The target was a DUF2190 family protein from Rhizobiaceae, and the binder was an antibody Fv directed at a site formed by short helical stretches and neighboring loops.

Target sequence: MIDYGGLLLAPLYDVYGVPAILTLDDIDATTADLTAIDKTAGVAVGDNIAVGTVEPGAVIRLSELIAAGLTRESLDGATITFSGNVWRVASHHPKPVPSGEAAGEIILILELQ

Starting Fv: VH: QVQLQESGPGLVKPSETLSLTCTVSGFSISDYVWHWVRQAPGKGLEWLGVIDGSGATEYNTPFTSRLTISVDTSKNQFSLKLSSVTAADTAVYYCAREERGEFDHWGQGTLVTVSS VL: EIVLTQSPDFQSVTPKEKVTITCRASQSVGKGLHWYQQKPDQSPKLLIKHASTLVSGIPSRFSGSGSGTDFTLTINSLEAEDAATYYCQQGLLYPFTFGQGTKLEIK

A model of the two together, with the target as the first chain:
């Protein structure tokens, strides 16, 4: 019985998540507070030691977007701020789970601003 | 092929609870975001709320006290309950799939009449 | 809540003419505006997504333009089958909202 659905994600984010601010690319610069899993540490892009094409990233929950009144469309052109840095969301896609079910998570590919 | 079909009673008495189910075929309900939209006879479209595969919801402000949307991933279904209905809740109720803000698939709609 | 105001509410149109329907948002929605056609006793049908992207299977006489707050649906060379009610919808932020609708009839 391994169900990674919404009931299992909250404890993971309570332990591993960092506070983040999502800022939309709209004229009003709409913001939302959420919790992100930081995937930027320990991986460098373009260095000779880097393994493959791993880029800086973060993981967020779709449920937090919905609760903030936001959609996946809202992520296009957005920035996310956490741990003292402002990151541009270069791309985003749903995160699959091993069972093939849709994950309640979205992978953000980030560029430092 | 994705298909959505609403089911439930077509007649509901005032003050009771309106209950509808949308059955999804062709795709796993967990892969997408699902909505309820209604249309009173001769009127425009009114958004009611949204649910994803995890059960996260957002409701339109006038309905926050009366509306519950739920998902049953094992049956590939999501449902609507609207409590304390009045004649103003008489409408065609649609379920719909959201892709990235747009509704690319709609159910056929089911008329619910609140009367007597 | 983002209010969408369509113009006109109603238009009677001669076949083969160009039809323009506008939608104005109370605040910017970027490209997050979508257009639907609804014929009597039918579900809405998506025509244009993200302001200007024509949905597969929709005739090329339909087009959309705009961004931010001002959007336009255009039907070039109207066909009799285009008699319907048209709605714009914003899908950037919840609650999603619809315009009040534009009814097109054929003269």
């Amino acid at each position: 019985m391994i169900d990674y659905g919404g009931l299992l994600l909250a404890p993971l984010y309570d332990v591993y998540g960092v506070p983040a601010i999502l800022t939309l690319d709209d004229i009003d610069a709409t913001t939302a507070d959420l919790t992100a899993i930081d995937k930027t540490a320990g991986v460098a892009v373009g260095d000779n030691i880097a393994v493959g094409t791993v880029e800086p990233g973060a993981v967020i929950r779709l449920s937090e977007l919905i609760a903030a009144g936001l959609t996946r469309e809202s992520l296009d052109g957005a920035t996310i701020t956490f741990s003292g840095n402002v990151w541009r969301v270069a791309s985003h896609h749903p995160k699959p789970v091993p069972s093939g079910e849709a994950a309640g998570e979205i992978i953000l590919i980030l560029e430092l601003q | 092929q994705v298909q959505l079909q609403e089911s439930g009673p077509g007649l509901v008495k005032p003050s009771e609870t309106l209950s509808l189910t949308c059955t999804v075929s062709g795709f796993s309900i967990s892969d997408y975001v699902w909505h309820w939209v209604r249309q009173a006879p001769g009127k425009g479209l009114e958004w009611l709320g949204v649910i994803d595969g995890s059960g996260a919801t957002e409701y339109n402000t006038p309905f926050t006290s009366r509306l519950t949307i739920s998902v049953d991933t094992s049956k590939n279904q999501f449902s609507l309950k609207l409590s304390s209905v009045t004649a103003a809740d008489t409408a065609v109720y649609y379920c719909a799939r959201e892709e990235r803000g747009e509704f690319d698939h709609w159910g056929q709609g089911t008329l619910v009449t609140v009367s007597s | 809540e983002i209010v969408l105001t369509q113009s006109p509410d109603f238009q009677s149109v001669t076949p083969k003419e160009k039809v323009t329907i506008t939608c104005r948002a109370s605040q910017s929605v970027g490209k997050g505006l979508h257009w639907y056609q609804q014929k009597p006793d039918q579900s809405p049908k998506l025509l244009i997504k993200h302001a200007s992207t024509l949905v597969s299977g929709i005739p090329s006489r339909f087009s959309g333009s705009g961004s931010g707050t001002d959007f336009t649906l255009t039907i070039n060379s109207l066909e009799a089958e285009d008699a319907a009610t048209y709605y714009c919808q914003q899908g950037l932020l919840y609650p999603f909202t619809f315009g009040q609708g534009t009814k097109l009839e054929i003269k």

All complexes were modeled, so structures and binding outcomes alike are predictions rather than measurements. The prefixes H: and L: mark the binder's heavy and light chains, target residues have no prefix, and numbering is sequential along each chain.

At the start, H:D52 and H:A56 in CDR-H2 rested against I66, while L:L92, L:Y94 and L:F96 in CDR-L3 covered much of the stretch from I66 to S74. CDR-H1 touched A102, and CDR-H3 reached E73 and D76. Each candidate was made from the best design so far, called the reference, and compared with it.

The first candidate carried H:R100E, and the prediction was far worse binding. The arginine had formed salt bridges with E73 and D76 and a hydrogen bond to H92. With glutamate, the binder could not be placed reliably, plausibly because a negative charge was repelled by this acidic patch. The swap was dropped.

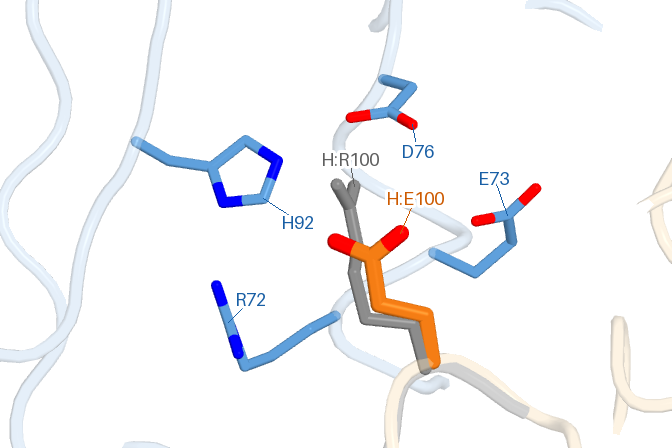
H:R100E is laid onto the reference pose near R72, E73, D76 and H92, with the old side chain gray, the new one orange and target residues blue. These views use one predicted model apiece and draw its polar contacts as dashes; some don't hold up in repeat predictions, and the text doesn't count them.

What H:E58R produced was tighter predicted binding. The CDR-H2 glutamate had only grazed I66 and A67, whereas arginine lay against I66 and G69 and hydrogen-bonded to the A67 backbone, although H:A56 lost contact with I66. Backbone carbonyls are often exposed where a helix ends, which probably favored a donor over a carboxylate. This candidate became the reference.

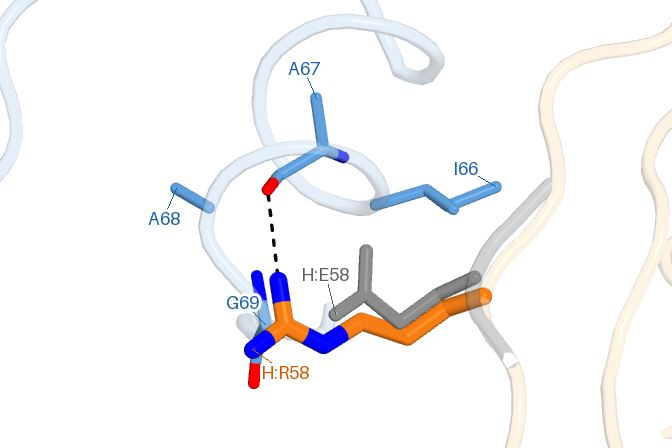
H:E58R is shown with I66, A67, A68 and G69.

The complex bearing L:G91Y was predicted to be far looser than the reference. This CDR-L3 glycine had hydrogen-bonded to T71 through its backbone, and no dependable binding geometry emerged with tyrosine. There may have been no room for a ring so close to the target. Glycine stayed.

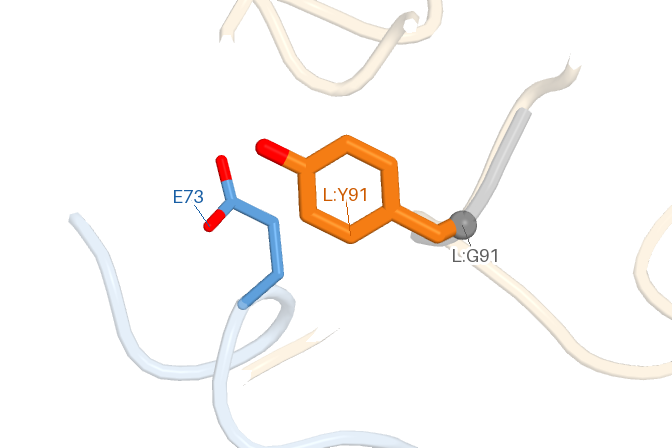
L:G91Y is laid onto the reference pose beside E73.

Bearing H:R58H, the binder was expected to bind more strongly. Histidine kept the G69 contact and hydrogen-bonded to the backbone of I66. H:A56 regained its contact with I66, while H:D31 lost a hydrogen bond to the A102 backbone. A compact donor apparently fitted the helix end better than a long one, and this candidate became the reference.

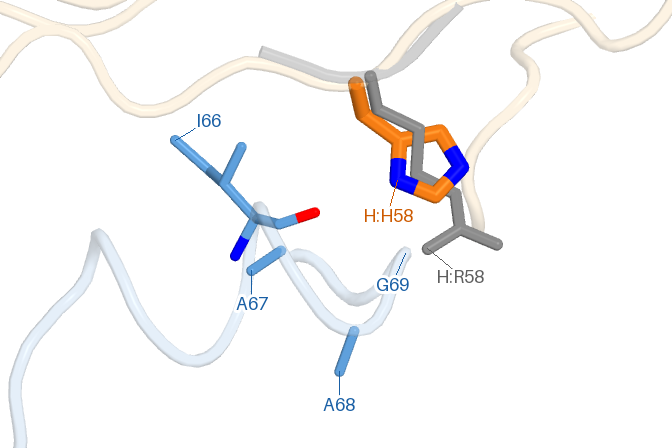
H:R58H is shown with I66, A67, A68 and G69.

For H:S30L, the computed call was no real difference. In CDR-H1, serine had brushed A103, and leucine settled against E101. Elsewhere, H:D52 gained contact with L62 and L:L92 lost contact with S74. The exchange brought no apparent net benefit, so serine remained.

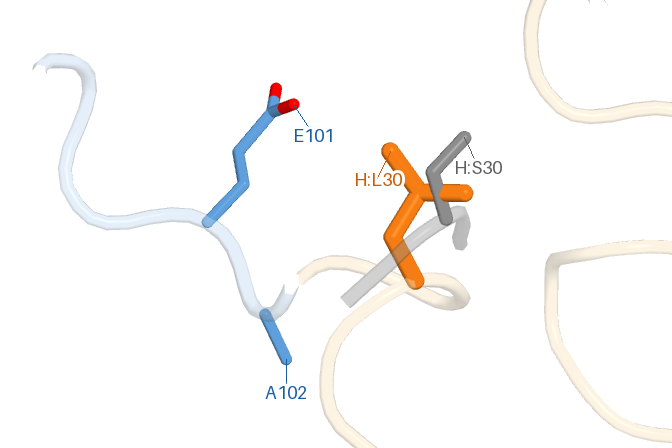
H:S30L is shown with E101 and A102.

What H:V33F + H:R100A + L:Y94L produced was far weaker predicted binding. H:V33 had scarcely reached L62, but H:R100 had supplied salt bridges, and L:Y94 had lain across I66, G69, L70 and T71, its backbone bonded to that of G69. Losing that broad aromatic surface may have mattered, but the new complex was too uncertain to interpret, and no single swap could be blamed. None was kept.

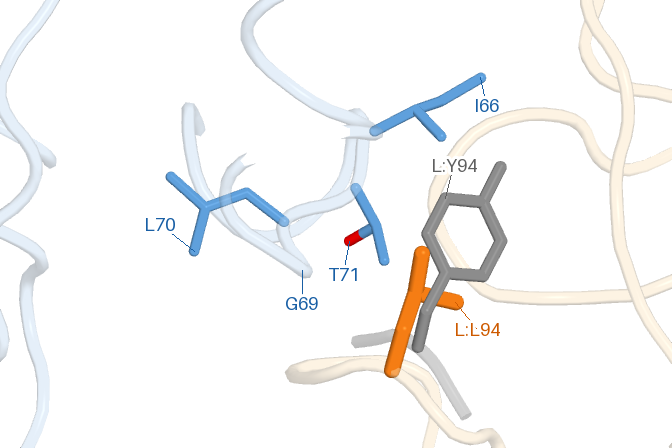
L:Y94L is shown with I66, G69, L70 and T71.

The modeled complex with H:D31S + L:G30R + L:G32L was likely tighter than the reference. In CDR-L1, L:G30 had made no steady contact and L:G32 had only skimmed E73. Now arginine hydrogen-bonded to the backbones of D25, E73 and D76, and leucine packed against E73. H:S31, like the aspartate before it, stayed at the margin near A102. The new contacts seemingly outweighed the loss of a backbone hydrogen bond from H:E99 to R72 and of packing between L:L92 and E73. All three swaps entered the reference together.

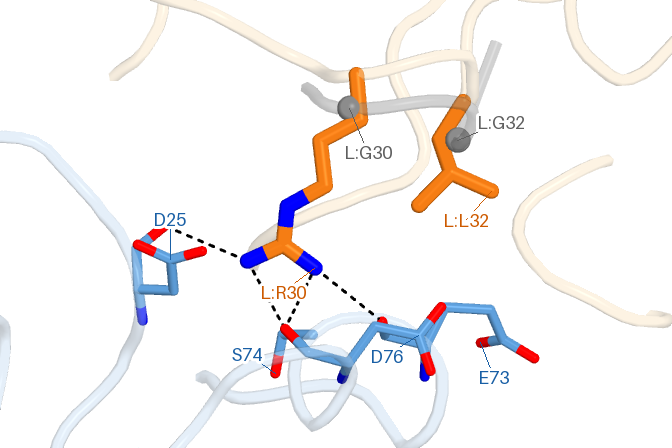
L:G30R + L:G32L is shown with D25, E73, S74 and D76.

Bearing H:D52L + L:R30L + L:L32Q, the binder was predicted to bind far less strongly. H:L52 touched L62 and S63 as well as I66, but the binder shifted and H:A56 came away from I66. L:L30 lost the arginine's hydrogen bonds and hardly reached D76, while L:Q32 still met E73. The shift or the missing donors could have been responsible. The reference stood.

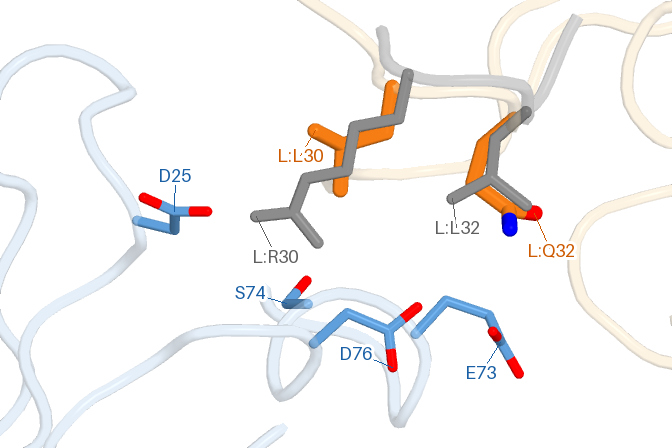
L:R30L + L:L32Q is shown with D25, E73, S74 and D76.

For L:L32Q alone, the prediction was essentially no change. Glutamine preserved the packing against E73 and added a hydrogen bond, which perhaps only repaid the cost of removing water from the amide. This pointed to the other two swaps, alone or in combination, as the source of the preceding loss. Leucine was retained.

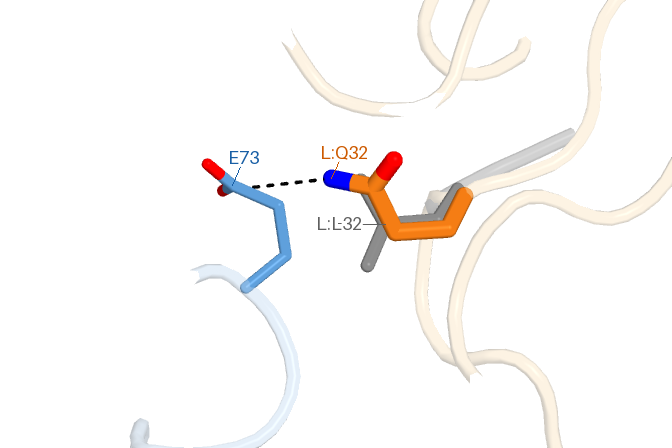
L:L32Q is shown with E73.

What H:A56L produced was weaker computed binding. Alanine had fitted against S63 and I66, whereas leucine met S63 and A67 and gave up I66. The larger side chain presumably could not sit as closely against the helix, so alanine stayed.

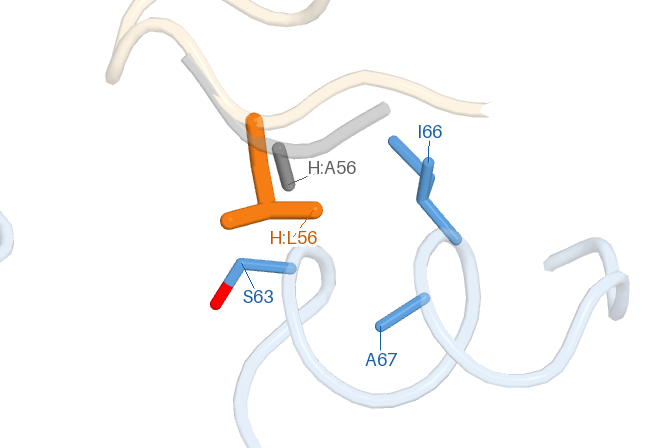
H:A56L is shown with S63, I66 and A67.

The complex bearing H:T57W was predicted to be about as tight as the reference. Threonine and tryptophan both made only glancing contact with I66 and A67, suggesting that the extra bulk lay outside the interface. The swap was not adopted.

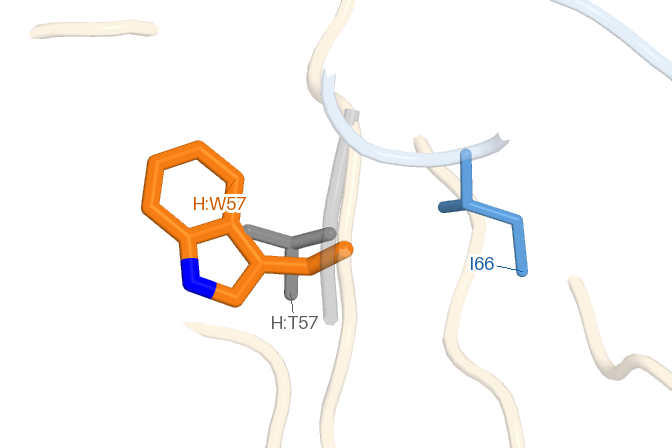
H:T57W is shown with I66.

With H:S31G, the binder bound with about the same predicted strength. Serine's faint contact with A102 disappeared and had probably contributed little. The reference was unchanged.

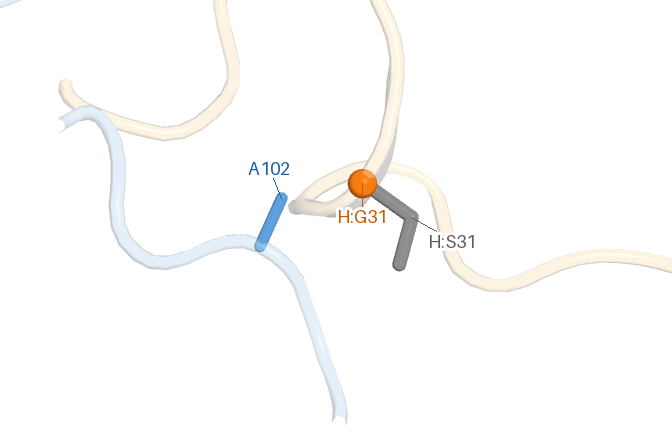
H:S31G is shown with A102.

For L:R30K, the computed call was no appreciable difference. Lysine kept the hydrogen bond to the D76 backbone but not those to D25 and E73. A long, positively charged donor seemed sufficient in this acidic neighborhood, even without the full network. Arginine remained.

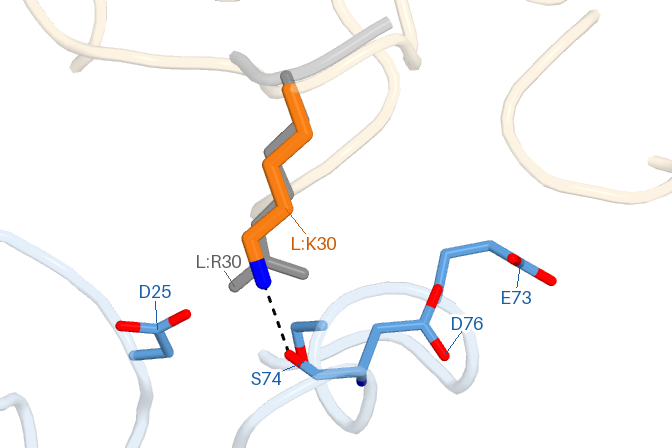
L:R30K is shown with D25, E73, S74 and D76.

What H:S31E + H:H58E + L:L93I produced was much weaker modeled binding. In the reference, H:H58 by now hydrogen-bonded to the backbones of I66, A67 and G69, and glutamate retained only packing against G69. L:L93 had rested on L70, which isoleucine merely brushed, and L:Y94 lost contact with I66. H:E31 stayed peripheral, near G100. The result agreed with the earlier preference for a donor at heavy position 58, although the swaps were not separated. All were discarded.

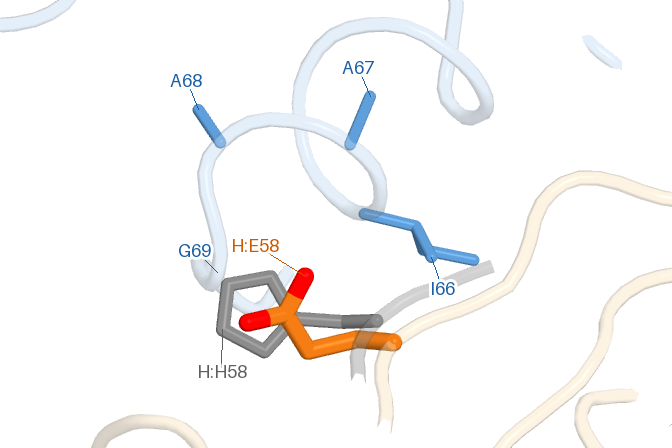
H:H58E is shown with I66, A67, A68 and G69.

The modeled complex with H:S31D was likely no different in strength from the reference. The restored aspartate only grazed E101 and A102, much as serine had grazed A102. This implied that the earlier gain from H:D31S + L:G30R + L:G32L had come from the light-chain pair. Serine was kept.

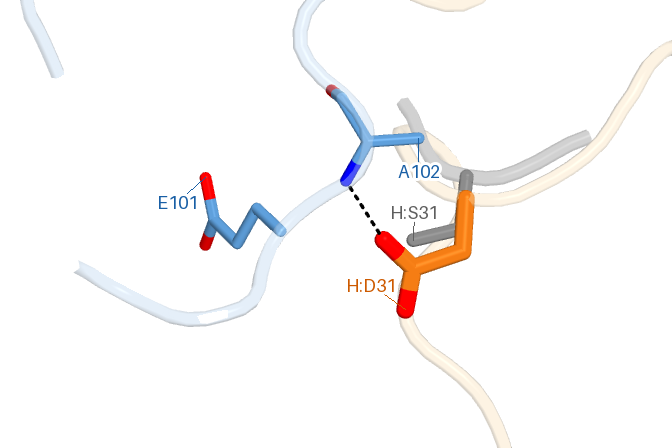
H:S31D is shown with E101 and A102.

Bearing H:S31Y, the binder was expected to bind with roughly unchanged strength. Tyrosine made fuller contact than serine, lying against E101 and A102, but covering this loop appeared to be worth little. The swap was set aside.

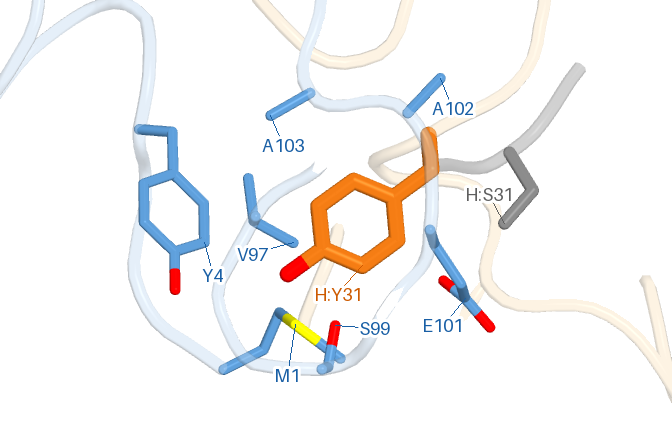
H:S31Y is shown with nearby target residues, including S99, E101, A102 and A103.

For H:R100N, the prediction was about the same binding. In this reference, arginine formed a salt bridge with E73 but also sat near the positive R72. Asparagine kept the packing against E73 and hydrogen-bonded to R72, perhaps offsetting the lost attraction by relieving a repulsion. The large loss with H:R100E therefore probably owed more to the added negative charge than to missing salt bridges, although the surrounding design had changed. Arginine stayed.

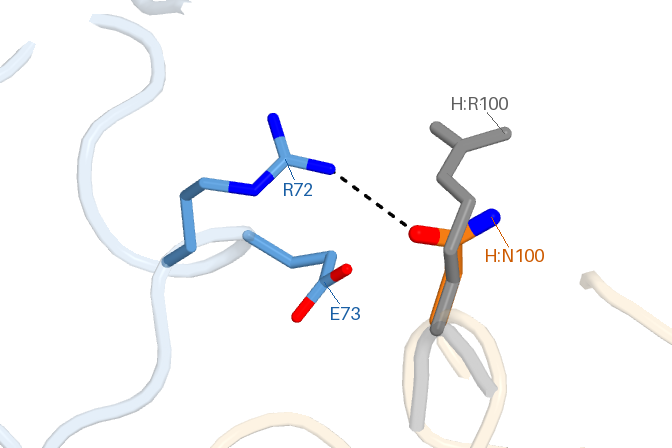
H:R100N is shown with R72 and E73.

The best design overall differed from the start by H:D31S + H:E58H + L:G30R + L:G32L. Its interface was modeled with confidence, and its predicted binding was far better than that of the starting Fv.

Final Fv: VH: QVQLQESGPGLVKPSETLSLTCTVSGFSISSYVWHWVRQAPGKGLEWLGVIDGSGATHYNTPFTSRLTISVDTSKNQFSLKLSSVTAADTAVYYCAREERGEFDHWGQGTLVTVSS VL: EIVLTQSPDFQSVTPKEKVTITCRASQSVRKLLHWYQQKPDQSPKLLIKHASTLVSGIPSRFSGSGSGTDFTLTINSLEAEDAATYYCQQGLLYPFTFGQGTKLEIK

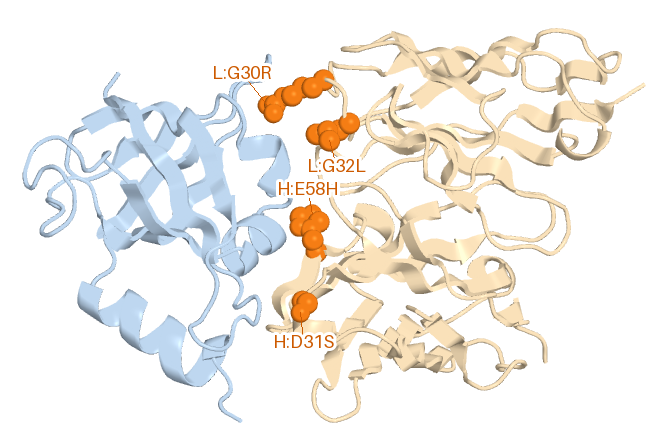
The whole final complex is shown with the target pale blue, the binder pale orange and the side chains that differ from the start as orange spheres.

Against this target, the predictions favored a binder that held two neighboring patches. Around I66 to T71, they favored a hydrogen-bond donor at heavy position 58, preferably histidine, and a small side chain at heavy position 56. L:L92, L:L93, L:Y94 and L:F96 supplied aliphatic and aromatic packing alongside, though none was varied alone. Around D25, E73 and D76, they favored arginine or lysine at light position 30, together with leucine or glutamine at light position 32 and arginine or asparagine at heavy position 100.

The predictions argued against glutamate at heavy positions 58 and 100, and against added bulk at H:A56 or L:G91. The swaps tried singly at heavy positions 30, 31 and 57 brought no predicted gain, even when they added contact with the target.